The target is a DUF86 domain-containing protein from Coriobacteriia, a class of bacteria; DUF stands for "domain of unknown function". The sequence used here may be just one domain of the full protein.

Target sequence: MKQVERDSRIITRMLEDIETLQERVAHFNLTAQSFADDRSFEGEIAFDATMNPLYRIVEDARHFSDEVTESMPEIPWHNIRGFRNIVAHGYWEIDRDAAWLIISDDIPVLAEALKSYRDERLEQ

The binder is a minibinder, a small protein of 66 residues built from helices.

Starting binder sequence: SVDEEIERMSYIEAIGLFMDLYDFLKKRLSLEEVLEIFKKIRNETKSYKAKVVAKWMVNMTKRKLQ

Here is the predicted structure of the unmutated complex.
């Protein structure tokens, strides 16, 4: 009961953060090149505004129960936890090319897995 | 091949692989030696994913040497 409710809230929050991330990419008209290379005042605002929801998504992913993670074996939960540790400790600058590719390639896959889990398991 | 396996991974999986390699090497080699290994991977790999991640590992290792 409490575990199912907690997992449901985390999934809802992650999907909202993914939506925010994707809306900001569109809002700022970000591309691989501008995300990596635009170090102007406006470019840094867009970068920070985009990275913030990414960090929240990655942080939330570590709080799921085994039931959730085992039901989505296509998602590399172990590696997401490893990545969270890198960015949470903040000892070095994230590579912007790598971050863009996570946002553009990995995040959509995660979003679809979360939506499927929500639609199949949580709409009771 | 290793390059083909990396291309099938997500980006976050490839980062995890390279971080595991870093941890393994760091226990056995100096940071200077670790840096040279990641430079070699960056320069020689045919995988775009591996090249991007190796570039990040080079930059991270350089910062730790400072």
């Amino acid at each position: 009961m409490k575990q199912v409710e907690r997992d449901s809230r985390i999934i809802t929050r992650m999907l909202e953060d993914i939506e925010t991330l994707q809306e900001r990419v569109a809002h700022f008209n970000l591309t691989a090149q501008s995300f990596a290379d635009d170090r102007s005042f406006e470019g840094e605002i867009a970068f920070d505004a985009t990275m913030n929801p990414l960090y929240r998504i990655v942080e939330d992913a570590r709080h799921f129960s085994d039931e959730v993670t085992e039901s989505m074996p296509e998602i590399p939960w172990h590696n997401i936890r490893g990545f969270r540790n890198i960015v949470a400790h903040g000892y070095w600058e994230i590579d912007r090319d790598a971050a863009w590719l996570i946002i553009s390639d990995d995040i959509p896959v995660l979003a679809e897995a979360l939506k499927s889990y929500r639609d199949e398991r949580l709409e009771q | 091949s290793v390059d083909e396996e990396i291309e099938r991974m997500s980006y976050i999986e490839a980062i995890g692989l390279f971080m595991d390699l870093y941890d393994f090497l760091k226990k056995r080699l100096s940071l200077e030696e670790v840096l040279e290994i990641f430079k070699k991977i960056r320069n020689e790999t045919k995988s775009y994913k591996a090249k991007v991640v190796a570039k990040w590992m080079v930059n991270m290792t350089k910062r730790k040497l400072q």

The site on the target combines helices and loops. Its helices supply greasy residues such as Ile80, Phe83, Ile86, Leu101 and Ile102, along with Asn79 and the acidic Asp97, Asp105 and Asp106. Its loops add Pro76 and a run from Tyr91 to Asp95 that includes Trp92 and Glu93. The binder meets this surface with its helix 2 and helix 4. Every structure and every outcome below is computed by a model that scores predicted interfaces; nothing here has been measured. Each variant is made from the best design so far and compared with it.

What happens when a flexible, greasy side chain on helix 2 of the binder becomes an aromatic ring, with the swap Met19 to Phe?

Result: this variant is predicted to boost binding, and it becomes the best design so far. Met19 rests against the target's Ile86. Phe19 keeps that contact and adds one with the target's Trp92. A flat aromatic ring probably suits a spot between a greasy side chain and another aromatic one. Phe19 is carried forward.

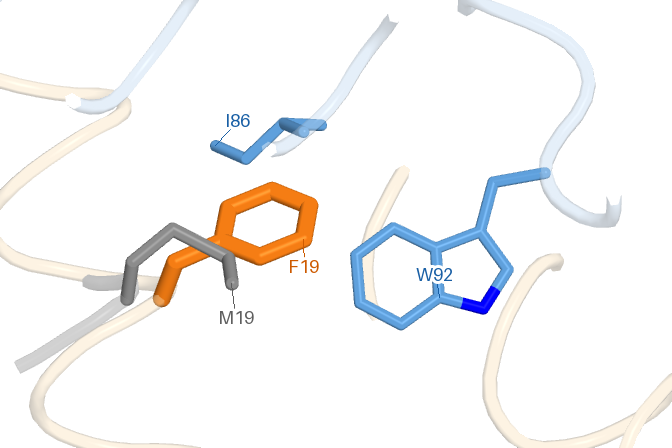
Met19 to Phe in close-up, with the old side chain in gray, the new one in orange and the target's Ile86 and Trp92 in blue. The close-ups each come from a single predicted structure, whose polar contacts are dashed; the description keeps to bonds found in a majority of the models.

Further up the same helix, Glu13 carries a negative charge. What does the swap Glu13 to Leu do, trading that charge for a greasy side chain of moderate size?

Result: the variant is far less likely to bind, by the model, so Glu13 stays. In the best design so far, Glu13 lies against the target's Pro76 and Asn79. With Leu13 the model can no longer place the binder with confidence, so there are no new contacts to read. One plausible reason is that a purely greasy side chain is a poor neighbor for the polar Asn79.

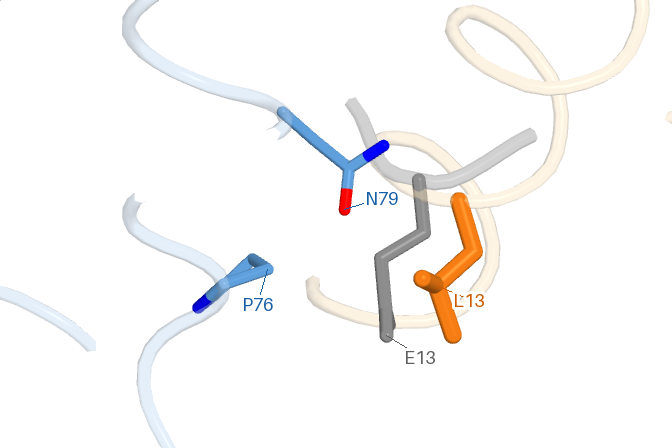
Glu13 to Leu, with the variant laid onto the earlier design's pose and the target's Pro76 and Asn79 drawn.

Two swaps now come together: Phe19 to Tyr, which adds a hydroxyl group to the ring, and Arg63 to Gln on helix 4, which removes a positive charge. How does the pair fare?

Result: together they are predicted to diminish binding, and neither is kept. Tyr19 still touches the target's Ile86 and Trp92, as Phe19 does. Arg63 forms a salt bridge with the target's Glu93, whereas Gln63 has no steady contact, and a new touch from the binder's Met57 on Trp92 does not make up the difference. The lost charge pairing may be the cost, but this variant alone cannot separate the two swaps.

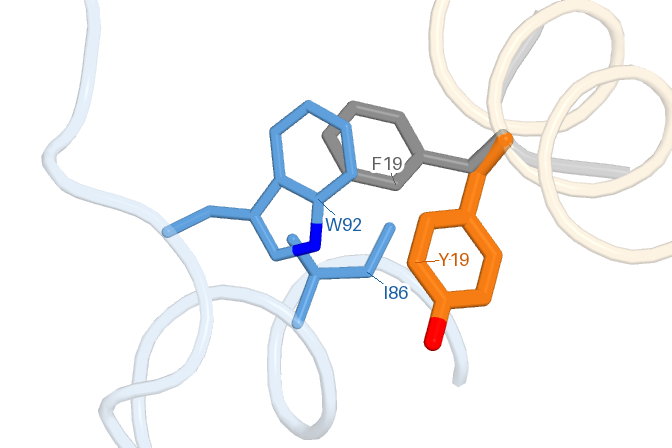
Phe19 to Tyr in close-up, with the target's Ile86 and Trp92 drawn.

Lys55 sits within helix 4 of the binder. Can that position accept the swap Lys55 to Pro?

Result: no, by the model's reckoning; binding is predicted to drop sharply, and Lys55 remains. Lys55 makes salt bridges with the target's Asp95 and Asp97, and Pro55 makes no steady contact at all. The salt bridge between the binder's Arg63 and the target's Glu93 disappears too. Proline carries no charge and tends to disrupt a helix, so either property could contribute to the loss.

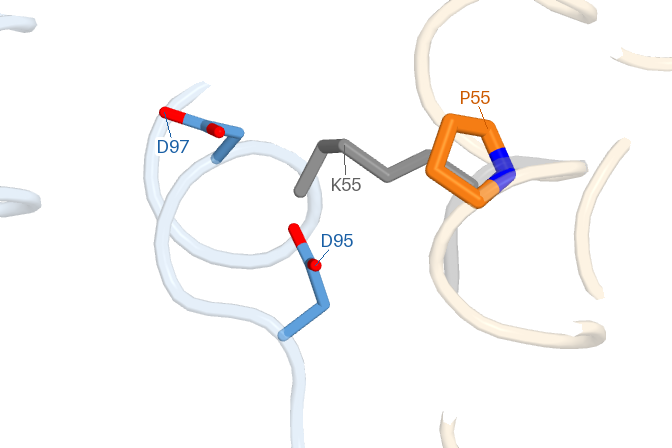
Lys55 to Pro in close-up, with the target's Asp95 and Asp97 drawn.

One turn of thought further along helix 4 is Trp56, the largest kind of side chain there is. With so many acidic residues on the target, what does the swap Trp56 to Lys bring?

Result: a large predicted loss of binding, so the tryptophan stays. Trp56 packs against the target's Ile86, Ile94, Asp95 and Ala98, and its side chain hydrogen-bonds to the backbone of Glu93. Lys56 does find partners: a salt bridge with Asp95, contact with Ile86, and hydrogen bonds to the backbone of Ile86 and Ala88. But the whole binder shifts. Its Ser10 gains contacts with Asp105 and Asp106, and Tyr11 trades Asp105 for Ala98, while Ile12 loses Ile80 and Glu13 loses Pro76. The new charge pairing probably does not replace the broad greasy surface of tryptophan.

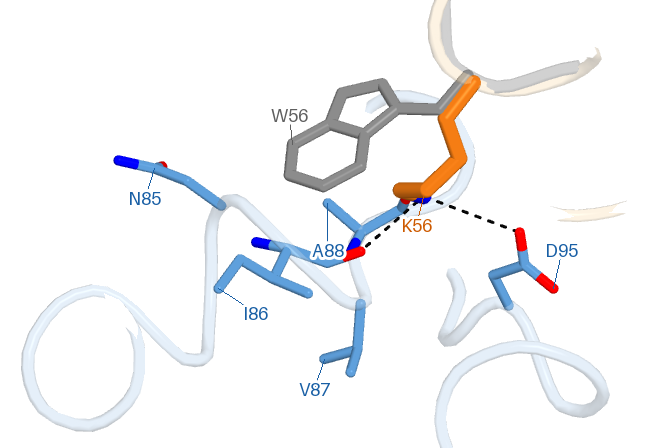
Trp56 to Lys, with the old binder laid onto the new pose and the target's Asn85, Ile86, Val87, Ala88 and Asp95 drawn.

Back at position 55, what if the positive charge is kept but its carrier changes, with the swap Lys55 to Arg?

Result: the variant is less likely to bind, by the model, and lysine is retained. On paper, little is lost: Arg55 keeps the salt bridges with the target's Asp95 and Asp97 and also packs against Asp97. These contacts do not explain the drop. At most, they show that having the right charge is not the whole story here.

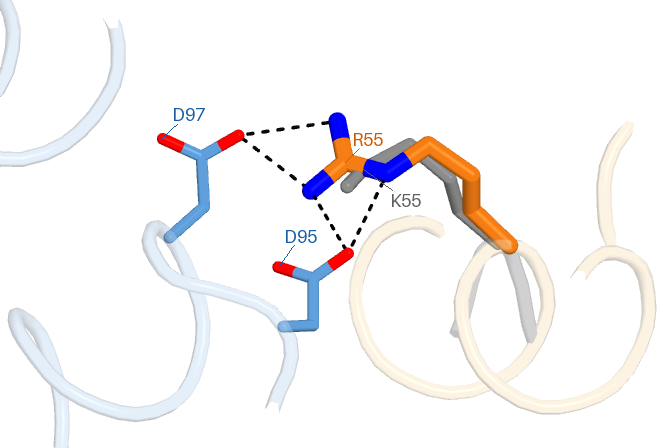
Lys55 to Arg in close-up, with the target's Asp95 and Asp97 drawn.

Phe19 is an aromatic ring on helix 2. How much does the ring matter, if the swap Phe19 to Thr puts a small, partly polar side chain in its place?

Result: binding is predicted to diminish, and Phe19 holds its place. Thr19 still touches both of the target residues that Phe19 does, Ile86 and Trp92, and the binder's Met57 newly reaches Trp92. The list of contacts is therefore no shorter. The likely difference is in size, since threonine has much less greasy surface to offer than phenylalanine.

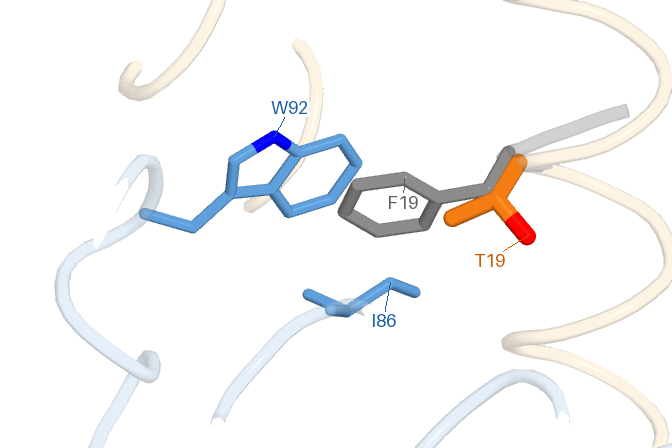
Phe19 to Thr in close-up, with the target's Ile86 and Trp92 drawn.

Ile12, also on helix 2, is greasy and branched. Does the site have room for something larger, with the swap Ile12 to Phe?

Result: it appears so; the variant is predicted to boost binding and is now the best design so far. Ile12 packs against the target's Asn79 and Ile80, and its backbone hydrogen-bonds to Asp106. Phe12 keeps all of this and also touches Val58, Phe83, Ile102 and the side of Asp106. The larger side chain probably helps by covering more of the greasy surface. Phe12 is carried forward together with Phe19.

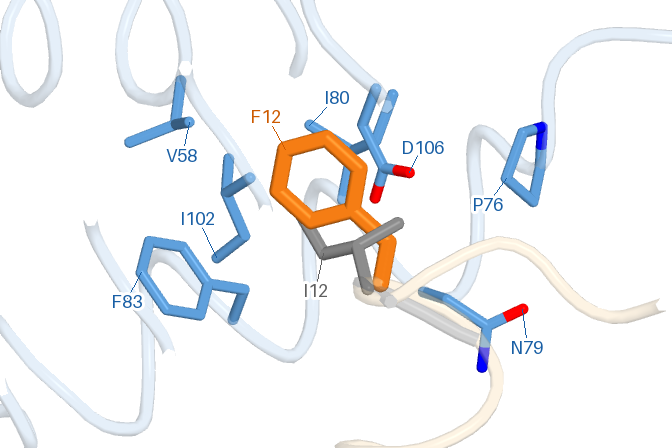
Ile12 to Phe in close-up, with the target's Val58, Pro76, Asn79, Ile80, Phe83, Ile102 and Asp106 drawn.

The next variant changes two neighbors on helix 2: Phe12 to Pro, and Glu13 to Gln, which keeps roughly the size of the side chain but drops its charge. What becomes of the interface?

Result: the model expects far weaker binding, and both swaps are dropped. Phe12 has its wide set of contacts, from Val58 to Asp106 on the target, and Glu13 has Pro76 and Asn79. After the swaps, the binder has no reliably predicted position. Proline's tendency to break helices is a likely culprit, though the pair was tested only together, so the share owed to Gln13 is unknown.

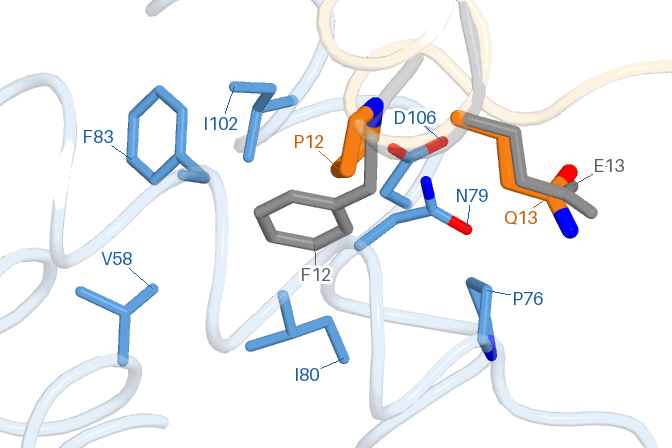
Phe12 to Pro and Glu13 to Gln, with the variant laid onto the earlier design's pose and the target's Val58, Pro76, Asn79, Ile80, Phe83, Ile102 and Asp106 drawn.

Tyr48 lies on helix 4. What does the swap Tyr48 to Val change, giving up an aromatic ring for a small greasy side chain?

Result: predicted binding is about the same, so the best design so far stands. Tyr48 packs against the target's Leu101, and Val48 is too small to keep a steady contact there. That the loss costs nothing noticeable suggests this contact contributes little.

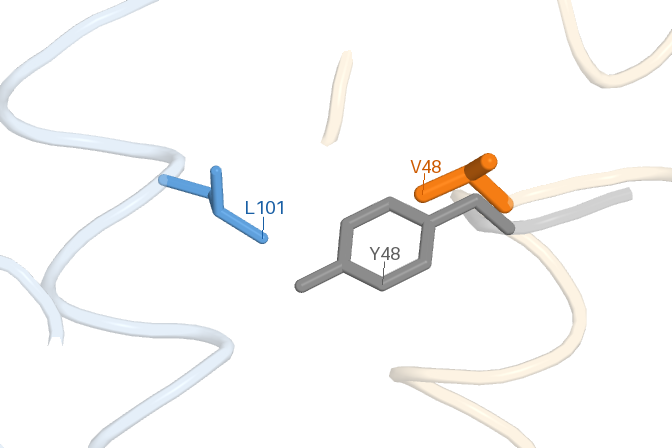
Tyr48 to Val in close-up, with the target's Leu101 drawn.

Met60 is further along helix 4. Is a swap between two greasy side chains, Met60 to Leu, felt at all?

Result: hardly, since the model sees no real change in binding, and Met60 stays. Met60 touches the target's Trp92, and Leu60 does not do so steadily. The binder's Lys64 also loses its contact with Trp92. Both contacts seem to be dispensable, at least while the rest of the interface holds.

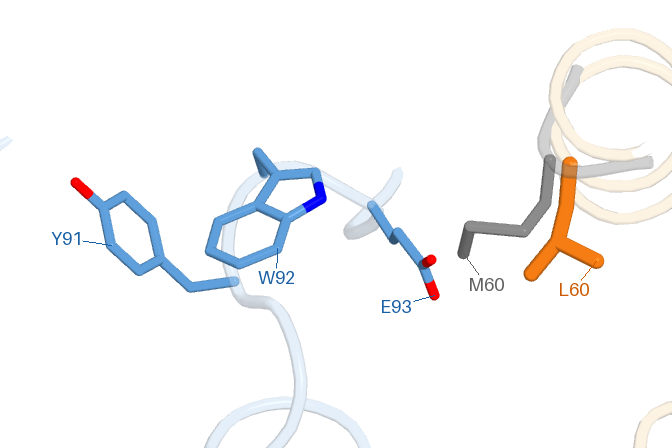
Met60 to Leu in close-up, with the target's Tyr91, Trp92 and Glu93 drawn.

Two more swaps on helix 2 arrive as a pair: Tyr11 to Met, from a ring to a flexible greasy chain, and Gly16 to Ile, from no side chain to a branched greasy one. What do they do together?

Result: the pair is predicted to boost binding, and this variant becomes the best design so far. Tyr11 packs against the target's Leu101, Asp105 and Asp106. Met11 instead packs against Ala98, Leu101 and Ile102, a greasier set, and the backbone hydrogen bond to Asp106 remains. Gly16 has only a trace of contact with Asn79, while Ile16 packs against both Asn79 and Gly82. The binder's Tyr22 and Lys64 lose their touches on Trp92. Added greasy contact may explain the gain, but the credit cannot be divided between the two swaps. Both are carried forward.

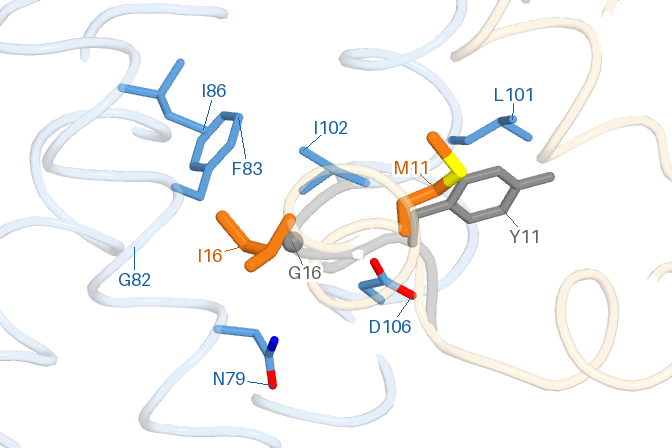
Tyr11 to Met and Gly16 to Ile in close-up, with the target's Asn79, Gly82, Phe83, Ile86, Leu101, Ile102 and Asp106 drawn.

Here one greasy side chain slims down and another grows: Phe12 to Met on helix 2, and Val52 to Phe on helix 4. Does the exchange balance out?

Result: it does not, by the model, which predicts a large loss of binding; Phe12 and Val52 both stay. Met12 keeps Ile80, Phe83, Ile102 and Asp106 on the target but gives up Val58 and Asn79. Phe52 touches the same residues as Val52: Asp97, Ala98 and Leu101. Elsewhere, the binder's Ile16 gains Phe83, Tyr48 loses Leu101 and Trp56 loses Ala98. These modest changes do not fully explain so large a drop. Crowding by the bulkier Phe52 is possible, but neither swap is isolated.

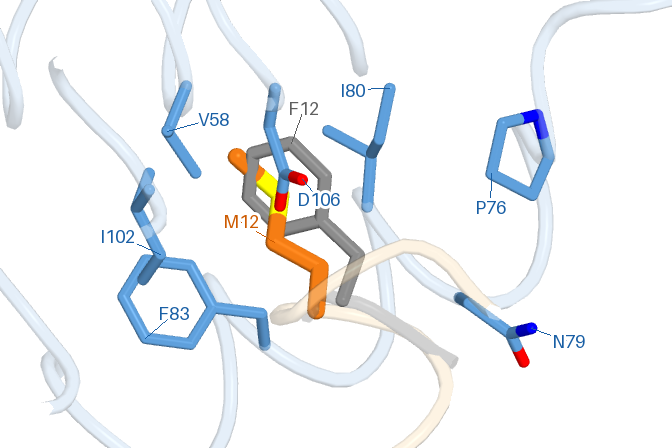
Phe12 to Met in close-up, with the target's Val58, Pro76, Asn79, Ile80, Phe83, Ile102 and Asp106 drawn.

What if Glu13 keeps its negative charge but loses a little length, through the swap Glu13 to Asp?

Result: the model rates the two about equally, so Glu13 is kept. Asp13 still packs against the target's Pro76, and it exchanges packing on Asn79 for a hydrogen bond to it. The neighboring Phe12 gains Pro76 but loses its backbone hydrogen bond to Asp106. A short acidic side chain seems to suit this polar spot as well as a longer one.

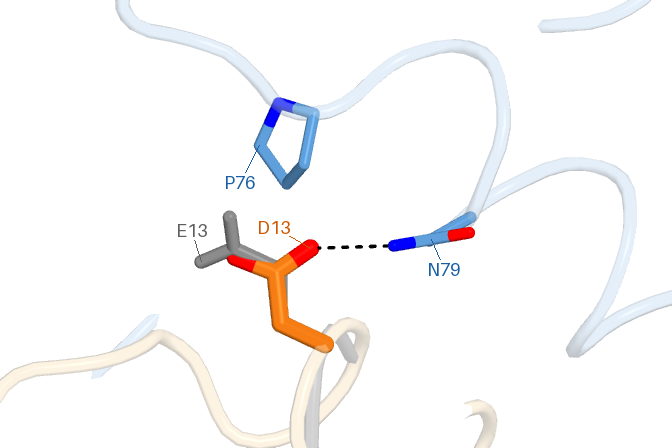
Glu13 to Asp in close-up, with the target's Pro76 and Asn79 drawn.

Met11 is long and flexible. Would something shorter and stiffer serve, as in the swap Met11 to Val?

Result: binding is predicted to be essentially unchanged, and methionine remains. Val11 gives up the target's Ala98, gains a touch on Asp106, and keeps Leu101, Ile102 and the backbone hydrogen bond to Asp106. With most of the greasy contact preserved, the even outcome is unsurprising.

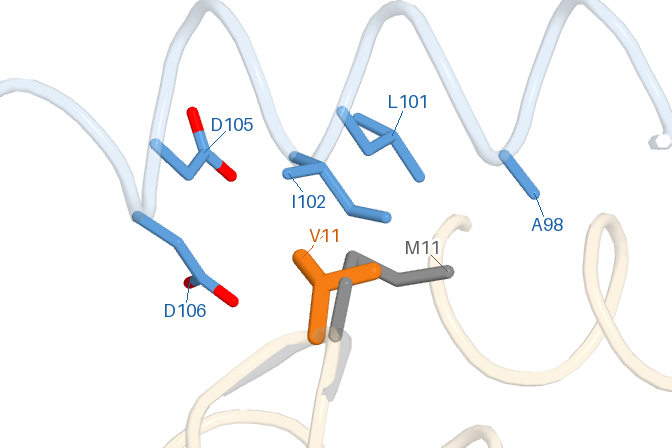
Met11 to Val in close-up, with the target's Ala98, Leu101, Ile102, Asp105 and Asp106 drawn.

The same position can be pushed further from its present chemistry. What follows from Met11 to Asn, a swap from greasy to polar?

Result: again the model finds no clear difference, and Met11 stays. Asn11 loses Ala98 and Ile102 but still packs against Leu101 and Asp106. Its side chain also hydrogen-bonds to the backbone of Leu101 and to Asp105 and Asp106, while the hydrogen bond from its own backbone to Asp106 persists. New polar contacts probably offset the lost greasy ones at this edge between greasy and acidic residues.

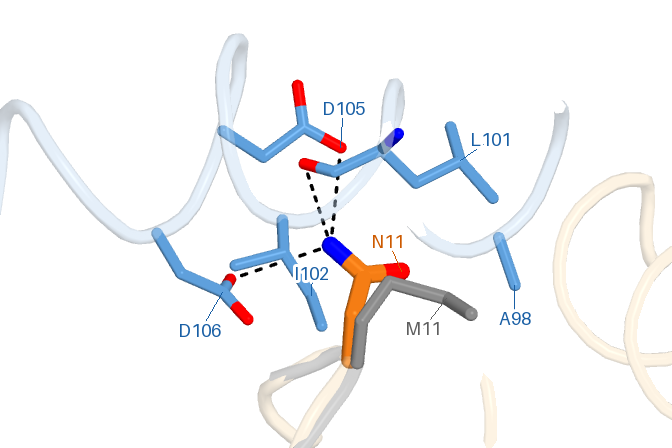
Met11 to Asn in close-up, with the target's Ala98, Leu101, Ile102, Asp105 and Asp106 drawn.

Two swaps on helix 2 come next: Glu13 to Lys, which reverses a charge, and Ile16 to Gln, which turns a greasy side chain polar. Where does the pair leave the design?

Result: about where it was, in the model's view, so neither swap is adopted. Lys13 keeps the target's Asn79 but loses Pro76. Gln16 makes only slight contact with Asn79 and Gly82, where Ile16 packs against both. Phe12 also loses its backbone hydrogen bond to Asp106. Since the net effect is flat, neither the negative charge at 13 nor the greasy side chain at 16 looks essential, although one swap could be masking the other.

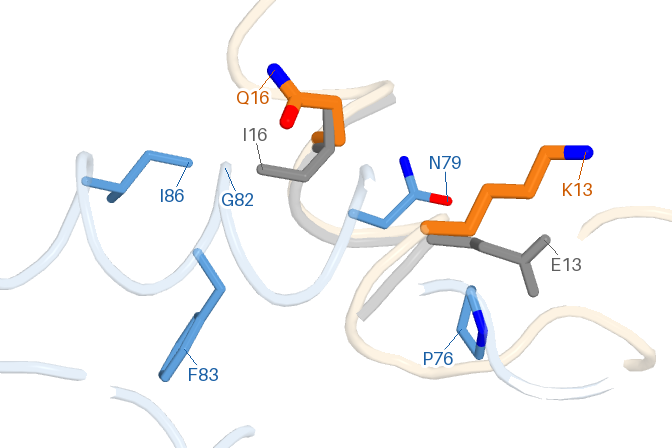
Glu13 to Lys and Ile16 to Gln in close-up, with the target's Pro76, Asn79, Gly82, Phe83 and Ile86 drawn.

Position 12 began as isoleucine. With Met11, Ile16 and Phe19 now around it, what does the swap Phe12 to Ile do?

Result: predicted binding stays level, and Phe12 is kept. Ile12 loses the target's Val58 and its packing on Asp106, but keeps Asn79, Ile80, Phe83, Ile102 and the backbone hydrogen bond. The binder's Ile16 gains Phe83, and its Lys49 forms a salt bridge with Asp105. These gains may compensate for the smaller side chain, which would mean that the advantage of phenylalanine depends on its surroundings.

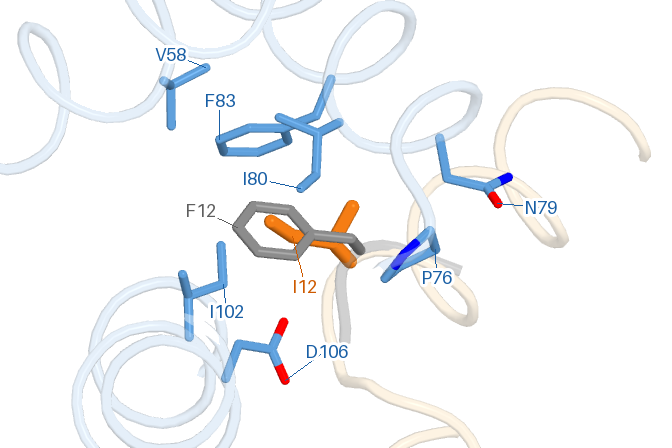
Phe12 to Ile in close-up, with the target's Val58, Pro76, Asn79, Ile80, Phe83, Ile102 and Asp106 drawn.

Finally, Phe19 to Tyr returns, this time as a single swap. What does the extra hydroxyl group do by itself?

Result: it makes no appreciable difference to predicted binding, so Phe19 stays. Tyr19 touches Ile86 and Trp92 just as Phe19 does. Around it, the binder's Tyr22 and Met57 gain Trp92, and Trp56 gains Glu93. The aromatic ring, which both side chains share, is probably what counts. This also hints that losing Arg63 did the harm in the earlier pair, though the surrounding design has changed since then.

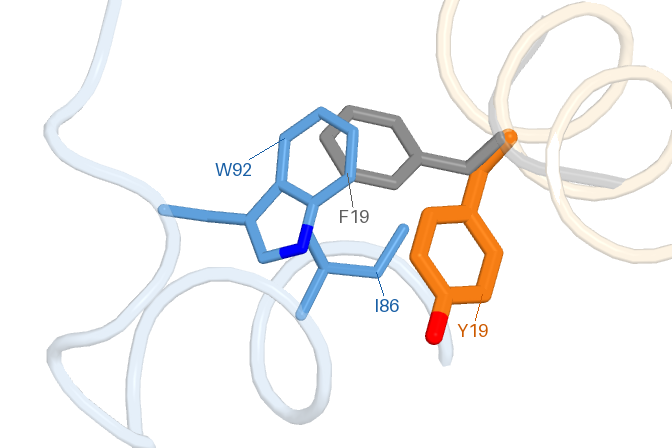
Phe19 to Tyr as a single swap, with the target's Ile86 and Trp92 drawn.

The best design overall is therefore the one that holds Met11, Phe12, Ile16 and Phe19. The model predicts that it binds far better than the starting design, with a confidently predicted interface.

Final binder sequence: SVDEEIERMSMFEAIILFFDLYDFLKKRLSLEEVLEIFKKIRNETKSYKAKVVAKWMVNMTKRKLQ

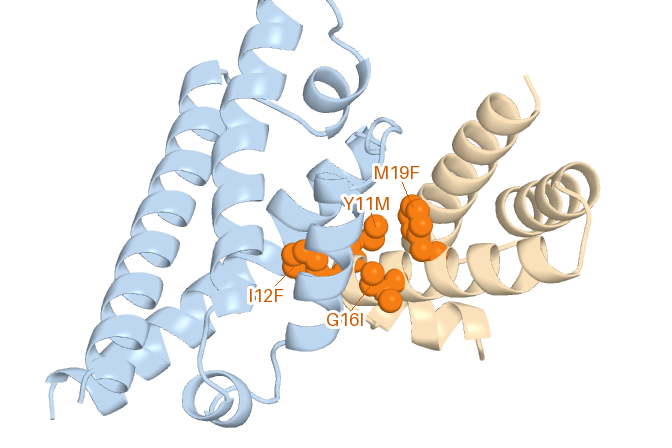
The whole final complex, with the target in pale blue, the binder in pale orange and the side chains that differ from the start as orange spheres.

What does this target want from a binder? The predictions favor two helices that together cover its greasy patch while respecting the acidic residues around it. On helix 2, position 19 favors an aromatic ring against Ile86 and Trp92: phenylalanine outdoes methionine and threonine, and tyrosine alone matches it. Position 12 favors a sizable greasy side chain facing Ile80, Phe83 and Ile102. Phenylalanine improves on isoleucine in the earlier design but only equals it in the later one, so the preference is real to the model but not fixed.

On helix 4, Trp56 looks central, and replacing it with lysine is costly even though lysine finds an acidic partner. Position 55 favors lysine, near Asp95 and Asp97; arginine is worse for reasons the contacts do not show. Val52 is best left alone, since enlarging it coincided with a large loss, though another swap was made alongside it. Arg63 is worth keeping for its possible pairing with Glu93, with the same caution.

Other positions are more forgiving. Position 11 accepts methionine, valine or asparagine. Position 13 accepts glutamate or aspartate next to Asn79, and seemingly lysine, but not leucine. Isoleucine at 16 arrived with a gain shared with Met11, yet glutamine, tested with Lys13, does about as well. Tyr48 and Met60 can shrink or change shape with little predicted effect.

What the predictions warn against most clearly is proline within either binding helix, a purely greasy side chain at position 13, and giving up the broad surface of Trp56 for a charge.